# A minibinder against the DUF222 domain-containing protein of Gordonia soli

Target sequence: MIMAFDKPPPTPSSLVLDAPPAAAHSDSVDELVAAYGELDAVLDRIAQLSADRCTDAEVVALAKANEVAGRRIASLGLRRLMDVADRDAWRLTGAATMRMFVANHLGVPDVKRRLDHAAALSETYTITGHKQPPELSATADALAEGAIAPEHVSVILDFTDRIPTHVEVDD

Starting binder: MSDEDVEIIYNILIEIIKKNGIPMDPEIIKRINNLFEVLKDMDIESALKILEELDRPLEKKNKKK

Computed backbone of the complex, before any changes:
């Protein structure tokens, strides 16, 4: 049996726990956390619906829509990885490194590939706090809108990973 | 994407490889063809933006310090 990767119910996450100085957290949930709860609820609803009354054209359109949605989720997932990495939040899990967190706590099979995607497609910050655009901003936009899949991101990154044996050092 | 646009995309890919002094061996040809397959199915404006980002000057790792 393949175990599905489920998000927790839409209840507030334990990360909003009642820390002594943060009394207000008990009455509110961060908007992003709530949005992931709503996503989970929509996915549950889609899973309960049948295409039995759909036309062939509608079935084709749903397959395309599902592919696009998966690509857009993959884009958001890279942002969630950077959110964890940028603040070393993986330490809360007892993991020794970000790579171990991604491998063992998220269960990602190709950790290096996932982290390479996150690094290439995410904004970064200089030491002075200046925001820098992603290294591959057009690729990031394409994934975010579902125009390409994660496999296509890998193809683009493989193209950028040039290992020249003939590169001349001068003119 | 029109047949003309597809050929333009392919030619830009080839020029990027040539400009960077990368030998046209079978592995590089395979990478070009794989990338071409991704780009040809995209909106032309998006494909050109991706190519523009790939057509930046090579950061030479062997450059003398």

Every structure and outcome here is a model's prediction, and none has been checked by experiment.

## Step 1: I17P

We begin with I17P, which is predicted to stabilize the complex. Ile17, in the binder's first helix, lies against the target's Phe159, while proline makes no lasting contact and the binder shifts position. Losing a contact hardly explains a gain, though proline can bend a helix and the new placement may fit better. This becomes the running best.

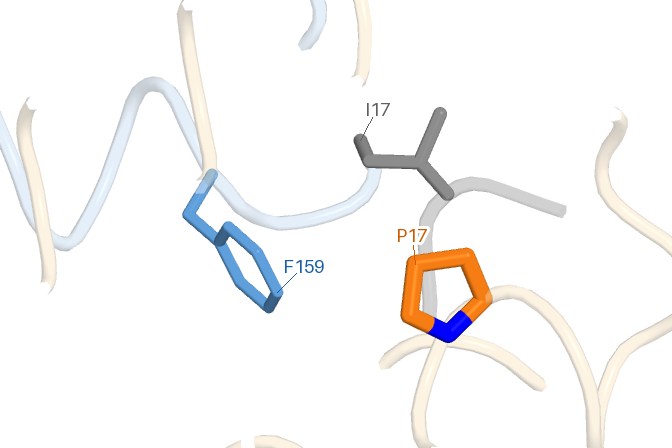
I17P near Phe159, with the old side chain in gray, the new one in orange and target residues in blue. These views use one predicted model apiece and draw its polar contacts as dashes; the text follows the consensus of the predictions, so the two can differ.

## Step 2: M42L

M42L leaves predicted binding about the same. Met42, in a binder loop, rests on the target's Ile148, and leucine keeps that contact while also reaching Ala147. Either greasy side chain seems to serve, and Met42 stays.

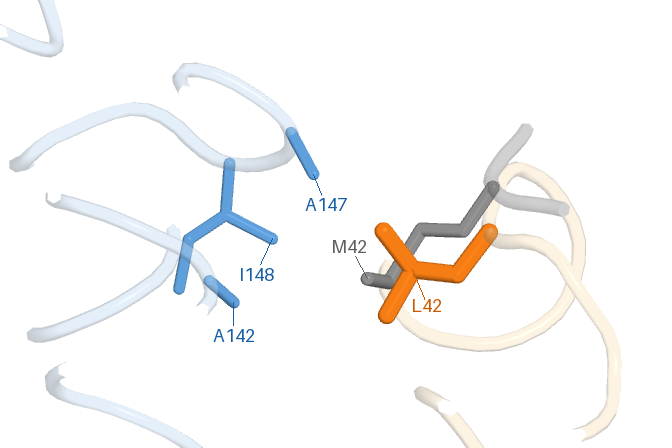
M42L with the target's Ala142, Ala147 and Ile148.

## Step 3: I50S

With I50S we get a large predicted loss. Ile50, in the binder's third helix, nestles against the target's Ala138, Thr139 and Ile156. With serine, no reliable binding arrangement emerges, probably because a small polar side chain cannot fill this largely nonpolar spot. We keep isoleucine.

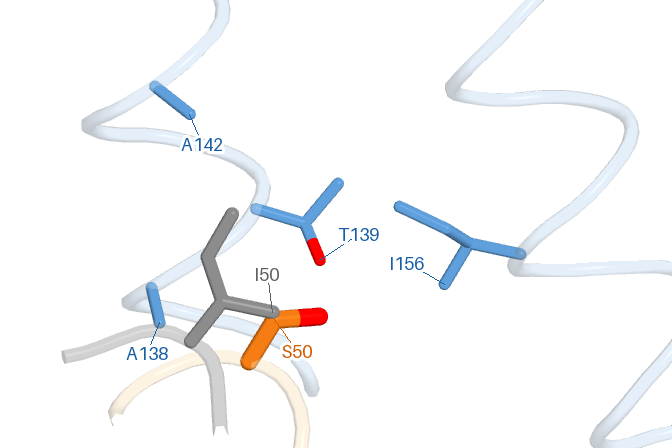
I50S with the target's Ala138, Thr139 and Ile156.

## Step 4: M42E and I50L

Together, M42E and I50L are predicted to destabilize the complex severely. Again the binder cannot be placed with confidence. Glutamate puts a charge where methionine met the target's Ile148, and leucine changes the branching that fitted against Ala138, Thr139 and Ile156. Either could be responsible, and neither is kept.

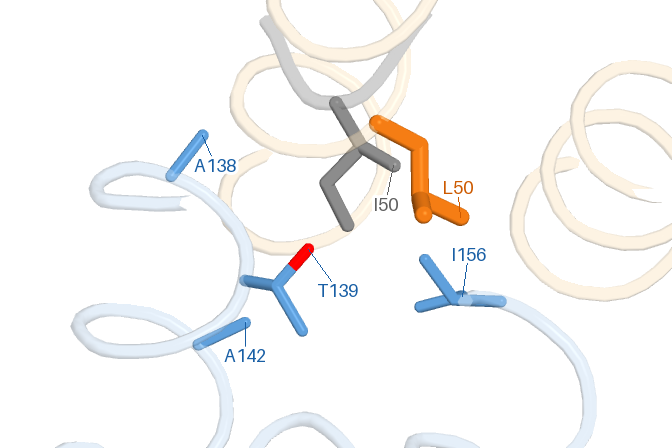
I50L, laid onto the earlier design's pose, with the target's Ala138, Thr139 and Ile156.

## Step 5: K61Q and K64A

K61Q with K64A makes little predicted difference. Both positions lie near the end of the binder's third helix, and neither holds on to the target before or after. The running best is unchanged.

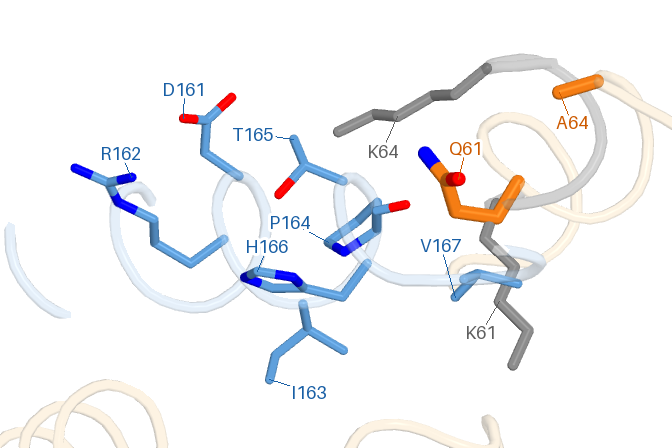
K61Q and K64A with the target's Asp161 through Val167.

## Step 6: M42I, K49T and K61R

The variant carrying M42I, K49T and K61R is predicted to bind worse. The binder's Ile42 still meets the target's Ile148, Thr49 grazes Ala138 as lysine did, and Arg61 newly brushes Glu135. These contacts don't explain the loss, and all three substitutions are dropped.

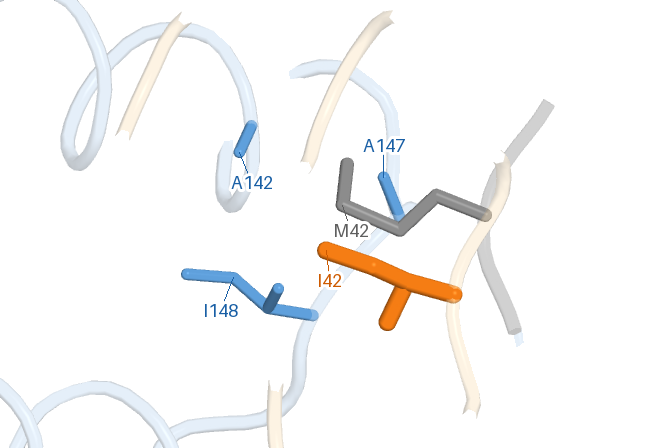
M42I with the target's Ala142, Ala147 and Ile148.

## Step 7: E53D

Next is E53D, with no appreciable predicted change. Glu53, in the binder's third helix, hydrogen-bonds to the target's backbone at Ser137, Ala138 and Thr139. This is the start of a helix, where exposed backbone NH groups typically welcome a carboxylate. The shorter aspartate keeps the bonds to Ser137 and Ala138, which appears sufficient. Glu53 remains.

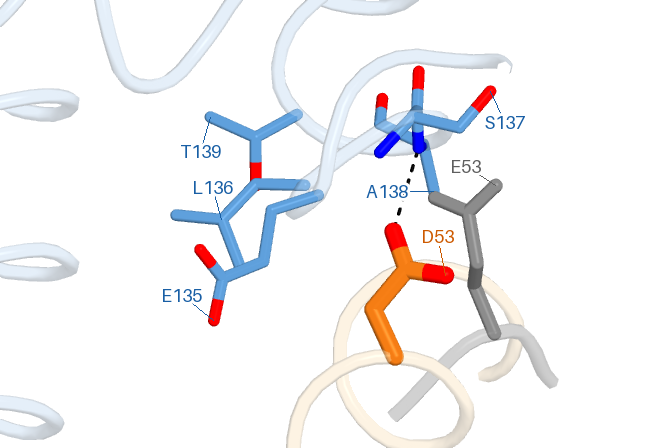
E53D with the target's Glu135 through Thr139.

## Step 8: R31K and P57V

R31K and P57V bring a predicted gain. In the binder's second helix, Lys31 keeps arginine's contact and backbone hydrogen bond with the target's Asp158, and adds a salt bridge to it and packing on Phe159. In the third helix, Val57 reaches the target's Thr160, where proline had no stable contact.

The binder also resettles: its Pro17 meets Phe159, Glu53 bonds to the Thr139 side chain, and Lys61 bonds to the Thr160 backbone. Removing a proline may help the helix, but we cannot divide the credit. Both substitutions join the running best.

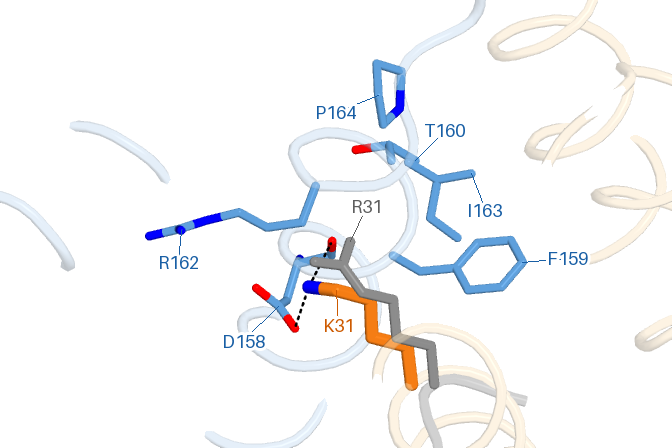
R31K with the target's Asp158, Phe159 and Thr160.

## Step 9: E53S and K61W

Now E53S and K61W give a design predicted to bind more weakly. The binder's Ser53 only skims the target's Leu136 and Ala138, without glutamate's hydrogen bonds, and Trp61 gives up the bond to Thr160. Binder Pro17 and Val57 also slip off Phe159 and Thr160. The lost bonds are a plausible cause, and the pair is set aside.

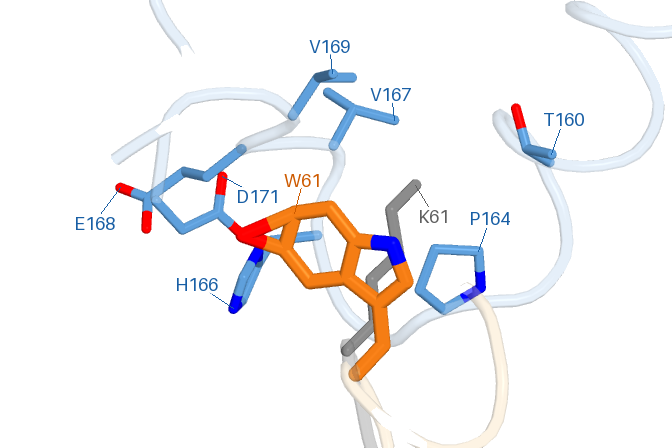
K61W with the target's Thr160, Pro164 and His166.

## Step 10: K61L

K61L alone is predicted to be roughly neutral. Leucine at this binder position cannot make lysine's hydrogen bond and only brushes the target's Thr160. That bond therefore looks dispensable, which casts more suspicion on Ser53 in the previous step. Lys61 is retained.

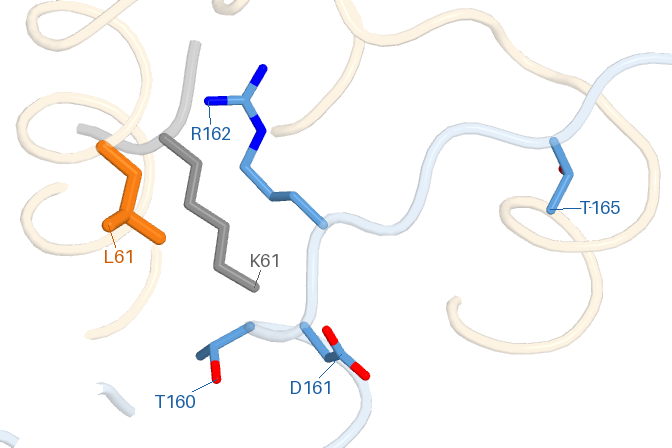
K61L with the target's Thr160, Asp161 and Arg162.

## Step 11: K31Y and E53F

For K31Y with E53F, the predicted loss is large. The binder's Tyr31 lies against the target's Asp158, Phe159 and Arg162, but loses the salt bridge and backbone bond. Phe53 touches Ala138 and forms none of glutamate's hydrogen bonds. New contacts with the target's Pro164 and His166 apparently cannot make up for these polar interactions, so we keep neither substitution.

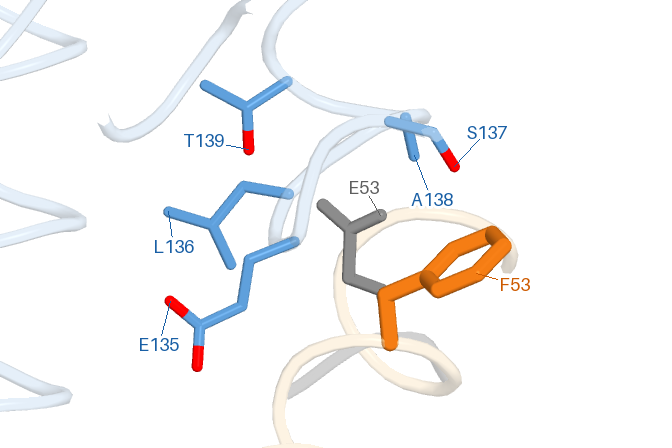
E53F with the target's Glu135 through Thr139.

## Step 12: P17F, I22Y and L54Y

A design with P17F, I22Y and L54Y is predicted to bind much worse. The binder's Phe17 meets the target's Phe159 as proline did, and loop position 22 moves from Ile163 to Thr165. Tyr54, in the third helix, keeps leucine's contact with Phe159 but loses Ile156.

Binder Leu13 and Ile16 also leave Phe159, suggesting that the added rings crowd the packing around it. Despite a new salt bridge from binder Lys60 to target Glu135, the running best stands.

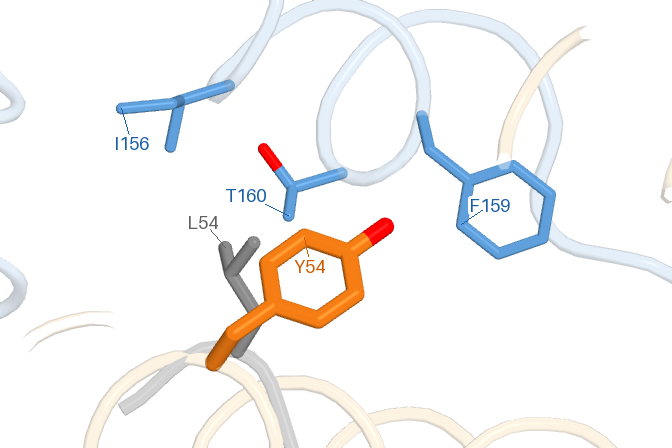
L54Y with the target's Ile156, Phe159 and Thr160.

## Step 13: I28M, K61Q and K65Q

Combining I28M, K61Q and K65Q gives a design predicted to bind more tightly. Position 28, in the binder's second helix, switches from the target's Ile163 to Phe159, while binder Pro17 lets go of that ring. Gln61 preserves the bond to the Thr160 backbone, and position 65 stays clear of the target. Flexible methionine may fit the ring well, though its effect is not isolated. All three are carried forward.

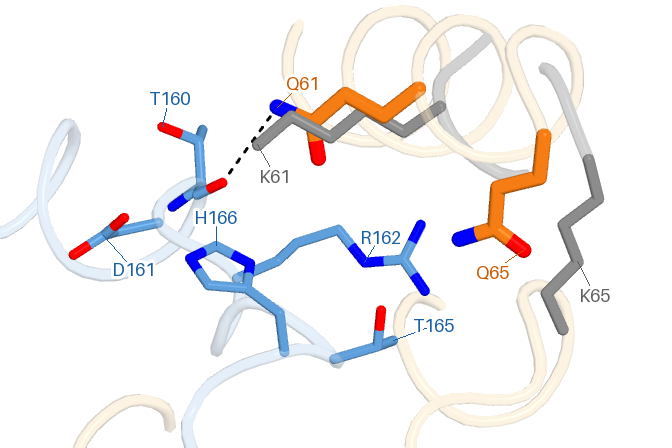
K61Q and K65Q with the target's Thr160, Arg162 and His166.

## Step 14: N62H

Predicted binding hardly moves with N62H. Late in the binder's third helix, asparagine and histidine both just graze the target's Arg162. Binder Val57 loses a contact with Glu135 at no evident cost. Asn62 stays.

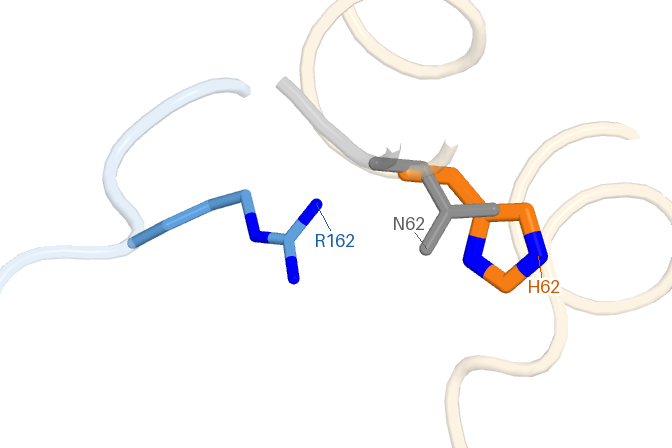
N62H with the target's Arg162.

## Step 15: L58V

L58V produces neither a clear predicted gain nor a loss. Leu58, in the binder's third helix, presses on the target's Phe159, which the shorter valine scarcely reaches. The other side chains around that ring may be enough. We continue with leucine.

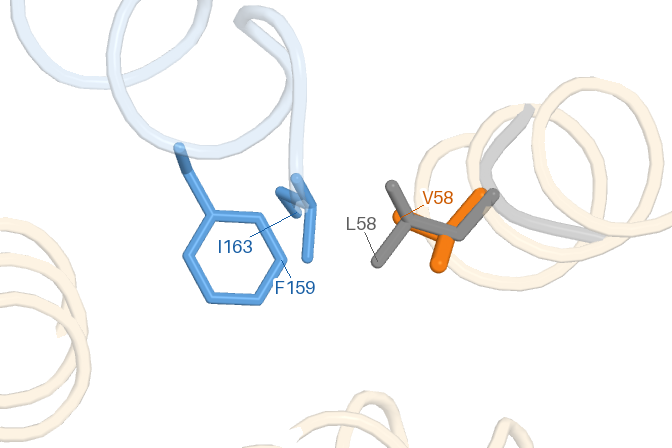
L58V, with the old binder laid onto the new pose, beside the target's Phe159 and Ile163.

## Step 16: I22S, L35K and K60Y

The set I22S, L35K and K60Y is predicted to destabilize the complex greatly. Leu35, in the binder's second helix, covers the target's Val155, Ile156 and Phe159. Lysine keeps the first two and bonds to the Asp158 backbone, but leaves Phe159. The binder shifts, and its Leu13, Ile16 and Met28 come off the ring too.

Positions 22 and 60 had little or no contact to lose, so the charge in this nonpolar patch is the likeliest cause. The set is discarded.

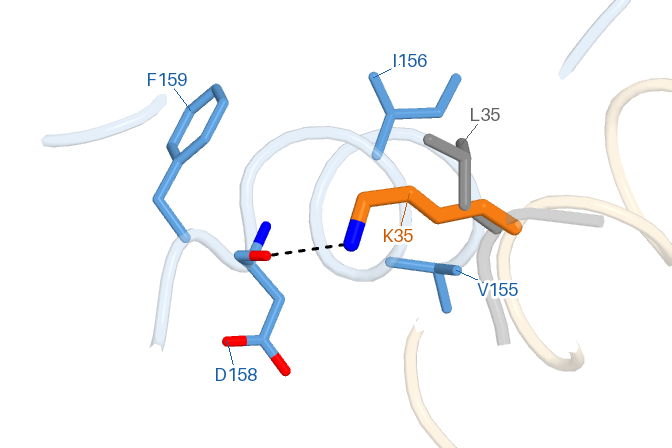
L35K with the target's Val155, Ile156, Asp158 and Phe159.

## Step 17: K49Y, I50L and Q65A

From K49Y, I50L and Q65A comes a predicted loss. The binder's Tyr49 leans on the target's Ala138 more than lysine did, and Ala65 remains out of contact. Leu50 holds Ile156 but gives up Ala138 and Thr139, while binder Leu54 loses Ile156 and Val57 loses Glu135. Together with steps 3 and 4, this suggests that isoleucine's shape matters as well as its greasiness. Nothing is carried forward.

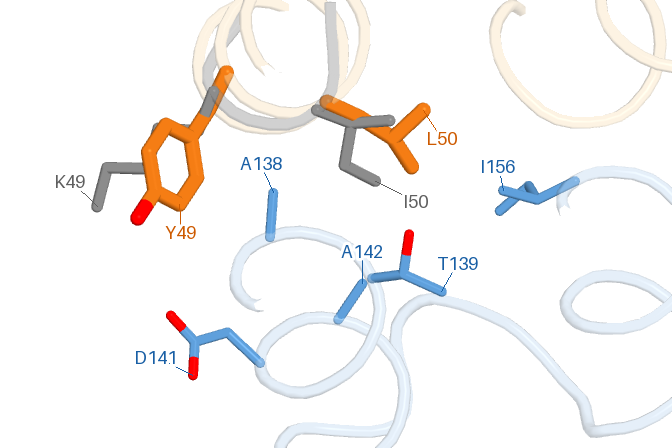
I50L and K49Y with the target's Ala138, Thr139 and Ile156.

## Step 18: L35Y and L58Y

With L35Y and L58Y, the design is predicted to bind far more weakly. The binder's Tyr35 keeps the target's Ile156 and Phe159 but loses Val155, and Tyr58 stays on Phe159, adding a bond to its backbone. Binder Ile32 gains Phe159, but Ile16 loses it, Lys31 stops packing against Asp158, and Ile50 leaves Ile156. The rings are probably too bulky for this space, and both leucines stay.

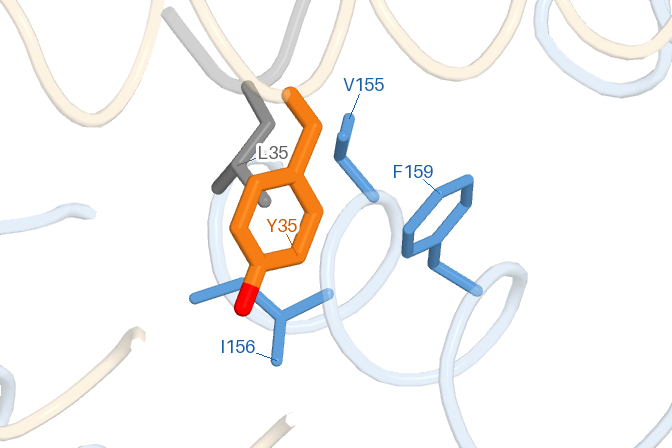
L35Y with the target's Val155, Ile156 and Phe159.

## Step 19: V38Y and V57D

V38Y and V57D lead to a heavy predicted loss. In the binder's second helix, Tyr38 keeps valine's partners, the target's His152 and Val155. Asp57 abandons Glu135 and Thr160 and bonds to the Ser137 to Thr139 backbone, the site Glu53 uses in the running best.

The binder shifts, separating its Ile16 from Phe159, Ile50 from Thr139 and Gln61 from Thr160. A second carboxylate may draw it out of place, or the larger ring may push it. Neither substitution is kept.

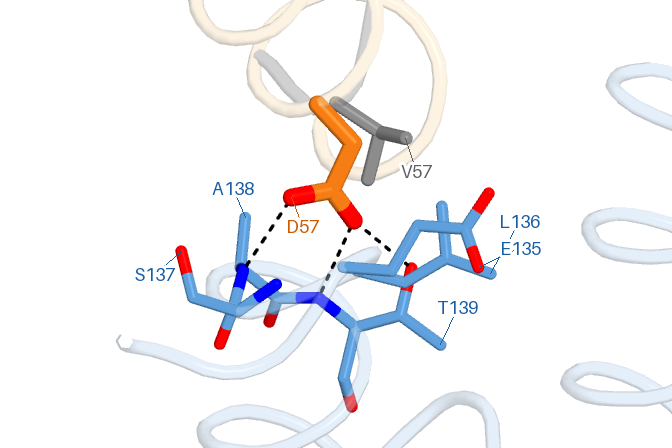
V57D, with the old binder laid onto the new pose, beside the target's Glu135 through Thr139.

## What this target wants from a binder

The best design overall comes from step 13 and carries I17P, I28M, R31K, P57V, K61Q and K65Q. It is predicted to bind far better than the starting binder, with a confidently modelled interface.

Final binder: MSDEDVEIIYNILIEIPKKNGIPMDPEMIKKINNLFEVLKDMDIESALKILEELDRVLEKQNKKQ

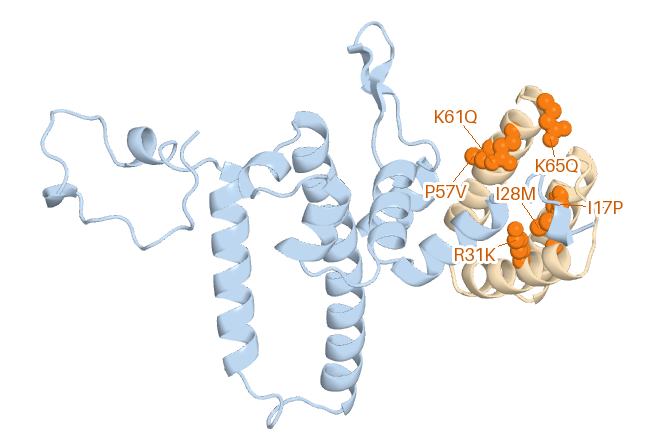
The final complex, with the target in pale blue, the binder in pale orange and side chains that differ from the start as orange spheres.

The predictions favor nonaromatic, greasy side chains around the target's Phe159, supplied by the binder's Leu13, Ile16, Met28, Leu35, Leu54 and Leu58. Binder Leu35 and Val38 extend that cover over Val155, and Val57 meets Glu135 and Thr160. Position 50 does best with isoleucine, against the target's Ala138, Thr139 and Ile156. Position 42 accepts methionine or leucine against Ile148, and position 58 tolerates valine.

For polar contacts, the models favor a carboxylate at binder position 53, facing the target's backbone from Ser137 to Thr139, and lysine at 31 beside Asp158. Binder positions 61 and 62 appear more forgiving.

The predictions argue against serine at binder position 50 and, less directly because the substitutions came in groups, against removing the carboxylate at 53, placing charges at 35, 42 or 57, or forcing aromatic rings into the packed interface. In these models, a new hydrogen bond does not rescue a design that disturbs the packing around the target's Phe159.